# Side-chain swaps in a nanobody designed against a DUF1428 protein

The target was a DUF1428 domain-containing protein from Marinovum sp., possibly a single domain of the full protein.

Target sequence: MYIEGLVIPVKKDRLEDYRIWAERLAQVFLDHGATRVVESVGHGLEQGKLTSFPRAVMLEDDEVAVFSWMEFPDKETRDTGMTAAFEDPRMGNTDDMPMDGKRIIFGGFETLVDRS

The modelled site spanned helical residues (Arg78, Asp79, Met82, Thr83, Phe86, Glu87, Met91, Thr94, Gly101, Lys102), strand residues (Glu4, Leu6, Phe106, Gly107) and loop residues (Asp88, Gly92, Asn93, Met97). The binder was a 125-residue nanobody, numbered sequentially rather than by an antibody scheme.

Starting nanobody: EVQLVESGGGLVEAGGSLRLSCVASGLTLGRFNVAWFRQVPGQEREFVSHISWFDGTTYYADSVKGRFTISRDNAKNAMYLQMNELKPDDTAVYYCAATNPFVNNIEKPSEYLFWGQGTQVTVSS

Structure prediction before any mutation:
């Protein structure tokens, strides 16, 4: 299993716009090889002295951090699926994005432990 | 089928200018991160310039800053590299490359999924 993980700063007053946008994008990724998409809003996140979820995205006072991930069977499926997803018309354009794309952090992760 | 096709290479005297073009088919360049790389025989591919899909922010290798300008024309599905004040050290095969929006290291060739076949630029002294 391969994970694409993200932390996204979202303005509190744009969170509903984000939810709607994220639901559409989740279906696009599921149609192109993702097996699960999860979007979670931060709750009680500490600033920390050295590092933290808020610090990682330079979170502003009027924002929440969204912890998001997409599951894929393997890296090859993630690479192929991401390409196909970004050609999909349902992806929209950058004008429709309800957040600051420059502060998003993201990356790919190989699963070390998978228990259910 | 995705194809990236470079053109505009050639022989130019030091101090001269060239404009490279990269035209895509089977891929909408405006939805992807796109970059120019270059390669001298026997060396690794070297990052030259990048334009972000998100907001069109441009990035340049230190060796070309102030001399090269990357641009994009979404209507023509094309990317360009304007090269001014060319030096013999700029002699290389230049490659157009593209990858999906979620790329962490824009300067790393292994992050790029699609590549053109290259166009030769030769700068004589």
């Amino acid at each position: 299993m391969y994970i694409e993980g993200l932390v996204i700063p979202v303005k509190k007053d744009r969170l509903e716009d984000y939810r709607i946008w994220a639901e559409r994008l989740a279906q696009v990724f599921l149609d192109h090889g993702a097996t699960r998409v999860v979007e979670s809003v931060g709750h009680g996140l500490e600033q920390g002295k050295l590092t933290s979820f808020p610090r990682a995205v330079m979170l502003e006072d009027d924002e929440v951090a969204v912890f998001s991930w997409m599951e894929f069977p393997d890296k090859e499926t993630r690479d192929t699926g991401m390409t196909a997803a970004f050609e999909d018309p349902r992806m929209g354009n950058t004008d429709d994005m309800p957040m600051d794309g420059k502060r998003i952090i993201f990356g790919g992760f190989e699963t070390l432990v998978d228990r259910s | 089928e995705v194809q990236l096709v470079e053109s505009g290479g050639g022989l130019v005297e030091a101090g001269g200018s060239l404009r490279l073009s990269c035209v895509a088919s089977g891929l909408t360049l405006g939805r992807f991160n796109v970059a120019w790389f270059r390669q001298v025989p026997g060396q690794e591919r070297e990052f030259v310039s990048h334009i972000s899909w998100f907001d069109g922010t441009t990035y340049y290798a230190d060796s070309v800053k102030g001399r090269f300008t990357i641009s994009r024309d979404n209507a023509k599905n094309a990317m360009y590299l304007q090269m001014n004040e060319l030096k013999p050290d700029d002699t290389a095969v230049y490659y157009c490359a593209a990858t999906n929006p979620f790329v962490n290291n824009i300067e790393k060739p292994s992050e790029y999924l699609f590549w053109g076949q290259g166009t030769q630029v030769t700068v004589s002294s």

All structures and binding effects described here were computed, not measured. Each swap was made in the nanobody and compared with the parent sequence, meaning the best design up to that point.

## Trial 1: N104E

N104E, in CDR3, was predicted to impair binding. Asn104 had rested against the target's Phe106 and hydrogen-bonded to its backbone, whereas the glutamate variant could not be placed reliably. A longer, charged side chain that cannot donate a hydrogen bond may fit this strand poorly.

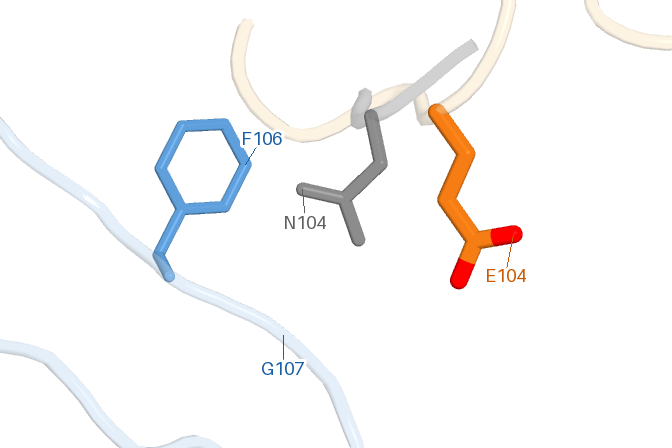
The N104E swap near target Phe106 and Gly107, with the old side chain gray, the new one orange and target residues blue. Each close-up shows one of several predicted models, with close polar atoms joined by dashes; the description keeps to bonds found in a majority of the models.

## Trial 2: F102Y

F102Y, also in CDR3, underperformed the parent sequence in silico. Phe102 had nestled among the target's Leu6, Met82, Phe86 and Phe106. With tyrosine, the binding geometry became uncertain, suggesting that this hydrophobic pocket had little room or no partner for a hydroxyl.

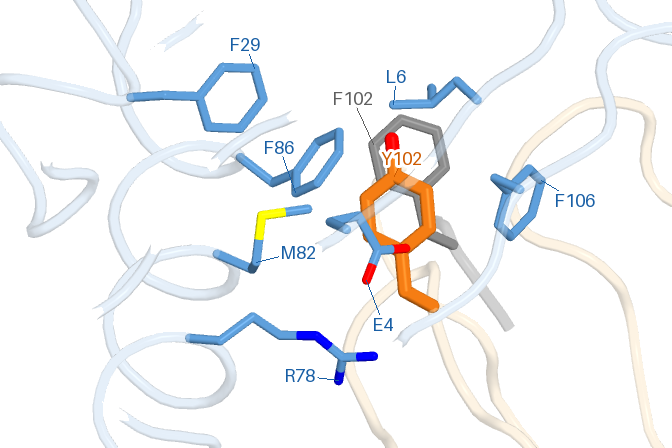
The F102Y swap, with target residues including Leu6, Met82, Phe86 and Phe106.

## Trial 3: F114Y

F114Y left predicted affinity essentially unchanged. The CDR3 ring kept its contact with the target's Thr83 and added a hydrogen bond to it, while the nanobody's Leu113 met target Asp79. The new bond may only have repaid the cost of taking the hydroxyl out of water, and the swap was not kept.

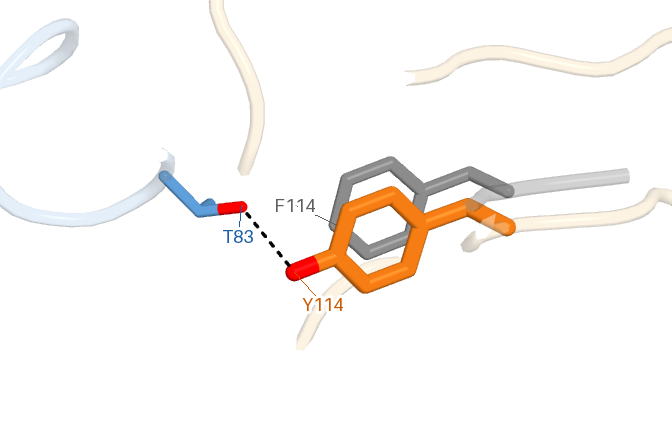
The F114Y swap beside target Thr83.

## Trial 4: F102I

With F102I, predicted affinity was lower. No dependable complex emerged to replace the contacts of Phe102 with target Leu6, Met82, Phe86 and Phe106. Because isoleucine is also nonpolar, this result and that of tyrosine suggested a need for phenylalanine's shape as well as its hydrophobicity.

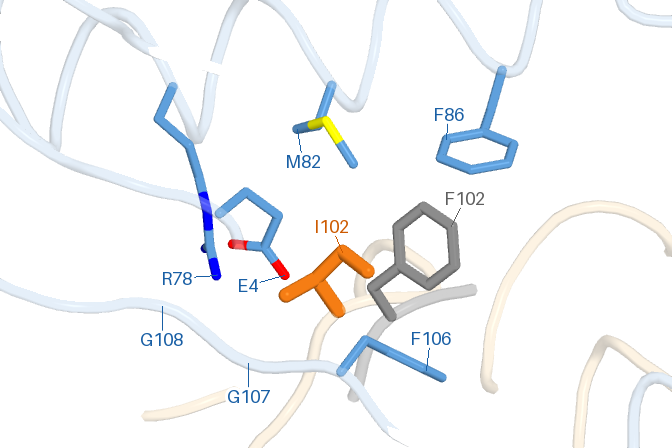
The F102I swap, with target residues including Met82, Phe86 and Phe106.

## Trial 5: G26R

G26R, in CDR1, was computed to be neutral. Like the glycine before it, arginine only grazed the target's Glu87, so the opposite charges formed no salt bridge. Elsewhere, the nanobody's Phe32 gained contact with target Phe86, but the parent sequence was retained.

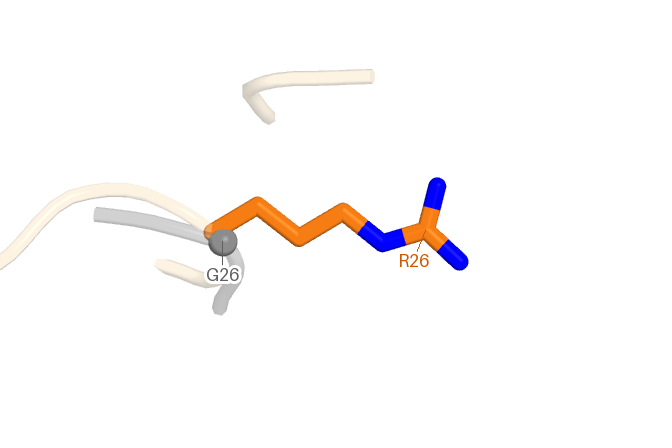
The G26R swap, with no target residue close enough to be drawn.

## Trial 6: T28K

The T28K variant was predicted to bind worse. Thr28, in CDR1, had hydrogen-bonded to the target's Glu87 through both its backbone and its side chain. Lysine offered a complementary charge but gave no trustworthy model, perhaps because it was too long to reproduce that close arrangement.

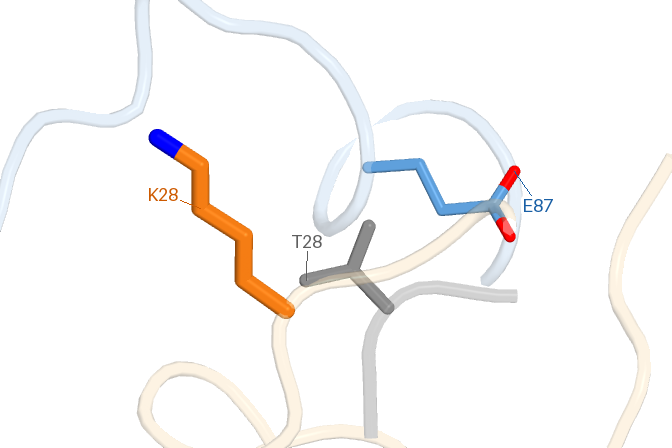
The T28K swap beside target Glu87.

## Trial 7: F32K

F32K performed about as well as the parent sequence in silico. This CDR1 position exchanged ring contacts with target Thr83 and Glu87 for a salt bridge to Glu87, and the nanobody's Phe54 gained a backbone hydrogen bond to target Thr94. The polar gains apparently offset the lost packing and no more, so Phe32 stayed.

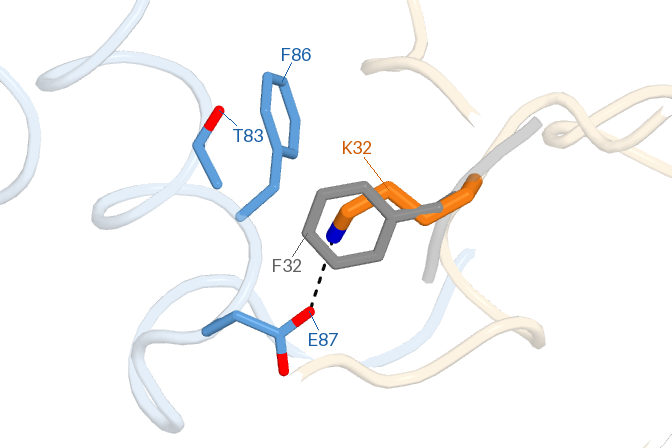
The F32K swap near target Thr83, Phe86 and Glu87.

## Trial 8: R31F

R31F was computed to be unfavorable. Arg31, in CDR1, had donated hydrogen bonds to the target backbone at Phe86, Glu87 and Asp88, where a helix gives way to a loop. A phenyl ring cannot supply such bonds, which probably explains why the variant had no well-defined placement.

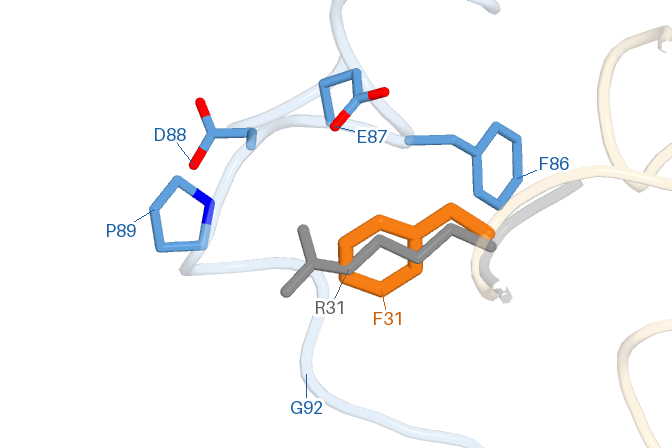
The R31F swap, laid onto the earlier design's pose, near target residues including Phe86, Glu87 and Asp88.

## Trial 9: N100T

N100T, in CDR3, was predicted to improve binding and entered the parent sequence. Threonine lay against the target's Met82, as asparagine had, and its methyl group may better suit that nonpolar neighbor.

Elsewhere, the nanobody's Phe32 reached target Phe86, its Leu113 reached target Asp79, and its Phe54 made a backbone hydrogen bond to target Thr94. Each of these had also appeared in a neutral trial, so none clearly explained the gain.

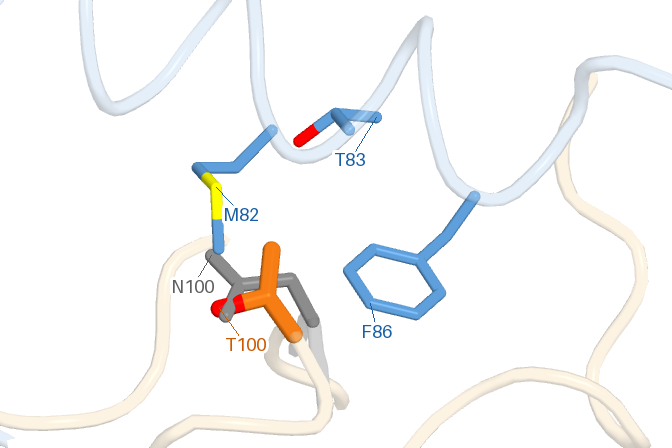
The N100T swap near target Met82, Thr83 and Phe86.

## Trial 10: F54L

Predicted affinity was higher with F54L, which was carried forward. In CDR2, leucine preserved the backbone hydrogen bond to target Thr94 and the contacts with Thr94, Met97, Gly101 and Lys102. The nanobody's Thr100 also gained contact with target Thr83. The smaller, still hydrophobic side chain may have settled more easily, although the unchanged local contacts did not establish this.

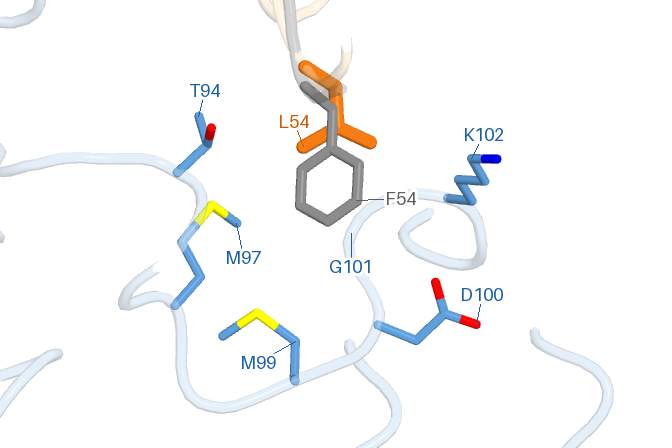
The F54L swap, with target residues including Thr94, Met97, Gly101 and Lys102.

## Trial 11: F102E

F102E was predicted to bind far worse. In the current parent sequence, Phe102 touched target Glu4 and Met70 as well as Leu6, Met82, Phe86 and Phe106. The variant could not be positioned with confidence, plausibly because it put a negative charge in a largely nonpolar pocket, close to the acidic Glu4.

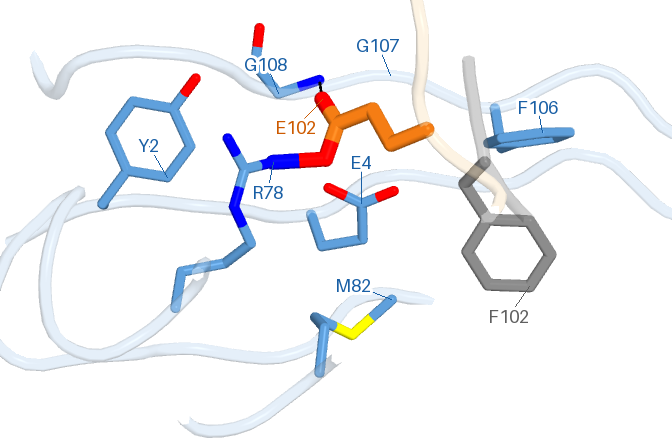
The F102E swap, with target residues including Glu4, Met82 and Phe106.

## Trial 12: T57D

T57D outperformed the parent sequence in silico and was adopted. Thr57, in CDR2, had only brushed the target's Lys102. Aspartate formed a salt bridge with it, joining the one from the nanobody's Asp55, and this charge pairing probably contributed to the gain. Meanwhile, the nanobody's Thr100 acquired a hydrogen bond to target Arg78, and its Trp53 lost contact with target Met97.

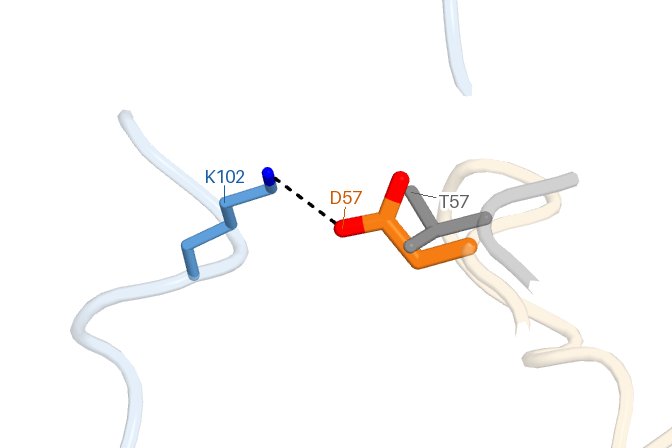
The T57D swap beside target Lys102.

## Trial 13: F32V

F32V was computed to be strongly unfavorable. Phe32 had spanned target Thr83, Phe86 and Glu87, and the valine variant lacked a credible bound arrangement. Since lysine had been tolerated in an earlier parent sequence, the position seemed to need enough length to reach the helix, which short, branched valine probably lacked.

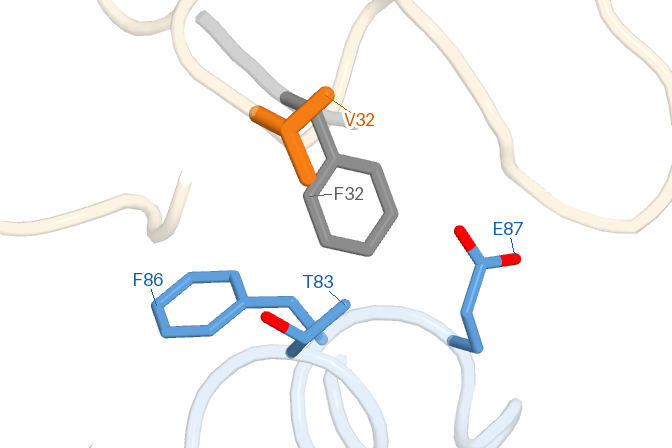
The F32V swap near target Thr83, Phe86 and Glu87.

## Trial 14: L54E

With L54E, predicted affinity was much lower. Glutamate kept contact with target Gly101 but lost Thr94, Met97 and Lys102, along with the backbone hydrogen bond. The nanobody's Trp53 left target Phe86, while its Thr100 gave up target Arg78 and Thr83 and met Phe86 instead. Despite the nearby lysine, this patch appeared to favor a nonpolar side chain such as leucine or phenylalanine.

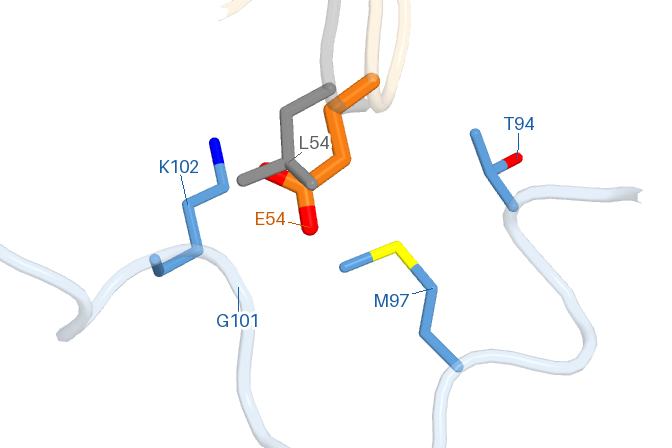
The L54E swap near target Thr94, Met97, Gly101 and Lys102.

## Trial 15: D55R

D55R, in CDR2, was predicted to impair binding severely. Asp55 had formed a salt bridge with the target's Lys102, and no reliable pose was found with arginine. Reversing the charge probably turned attraction into repulsion.

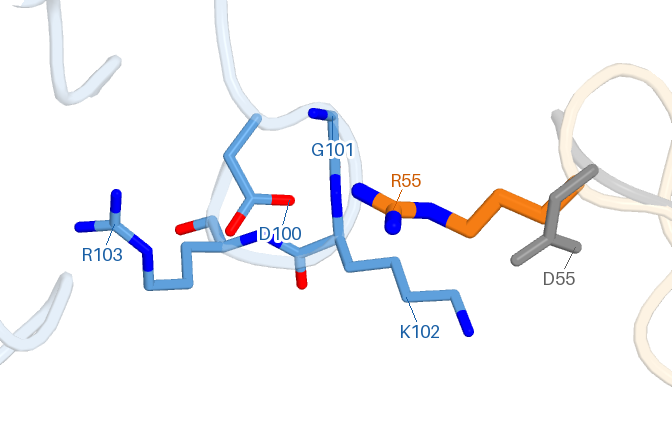
The D55R swap, laid onto the earlier design's pose, near target Asp100, Gly101, Lys102 and Arg103.

## Trial 16: D55K

D55K underperformed the parent sequence in silico by a wide margin. The salt bridge to target Lys102 vanished, and the new lysine only skimmed target Thr94. The nanobody's Leu54 lost its backbone hydrogen bond to Thr94, although its Trp53 regained target Met97. As with arginine, a positive charge seemed ill-suited to facing Lys102.

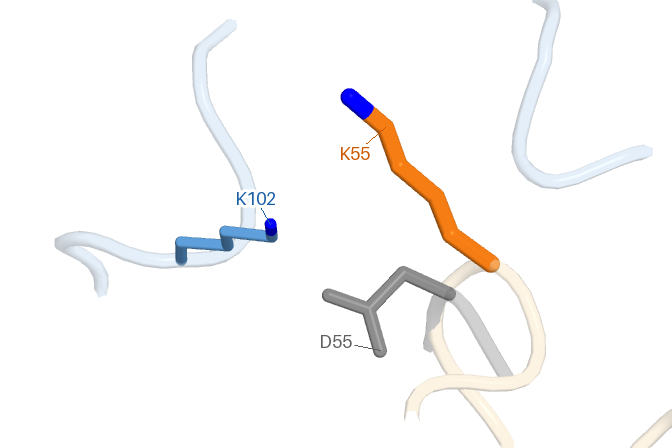
The D55K swap near target Lys102.

## Final design and the target's preferences

The best design carried F54L/T57D/N100T. It was predicted to bind far better than the starting nanobody, and its interface was modelled with confidence.

Final nanobody: EVQLVESGGGLVEAGGSLRLSCVASGLTLGRFNVAWFRQVPGQEREFVSHISWLDGDTYYADSVKGRFTISRDNAKNAMYLQMNELKPDDTAVYYCAATTPFVNNIEKPSEYLFWGQGTQVTVSS

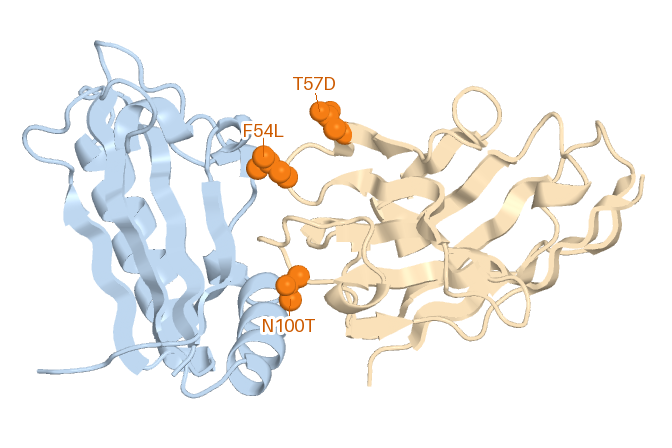
The final complex, with the target pale blue, the nanobody pale orange and the side chains that differ from the start shown as orange spheres.

In CDR3, the predictions favored Phe102 in the pocket formed by target Leu6, Met82, Phe86 and Phe106, with threonine at nanobody position 100 against target Met82 and Asn104 at the backbone of target Phe106. In CDR1, they favored the hydrogen bonding of Thr28 to target Glu87 and of Arg31 to the neighboring target backbone, plus a side chain at position 32 long enough to reach the helix. In CDR2, they favored leucine at position 54 against target Thr94 and Met97, and aspartates at positions 55 and 57 paired with target Lys102.

The predictions argued against tyrosine, isoleucine or glutamate at nanobody position 102, glutamate at 54 or 104, positive charge at 55, lysine at 28, phenylalanine at 31 and valine at 32. New polar contacts at positions 32 and 114 brought no computed benefit, and added charge helped only at position 57, where it turned a marginal contact into a salt bridge.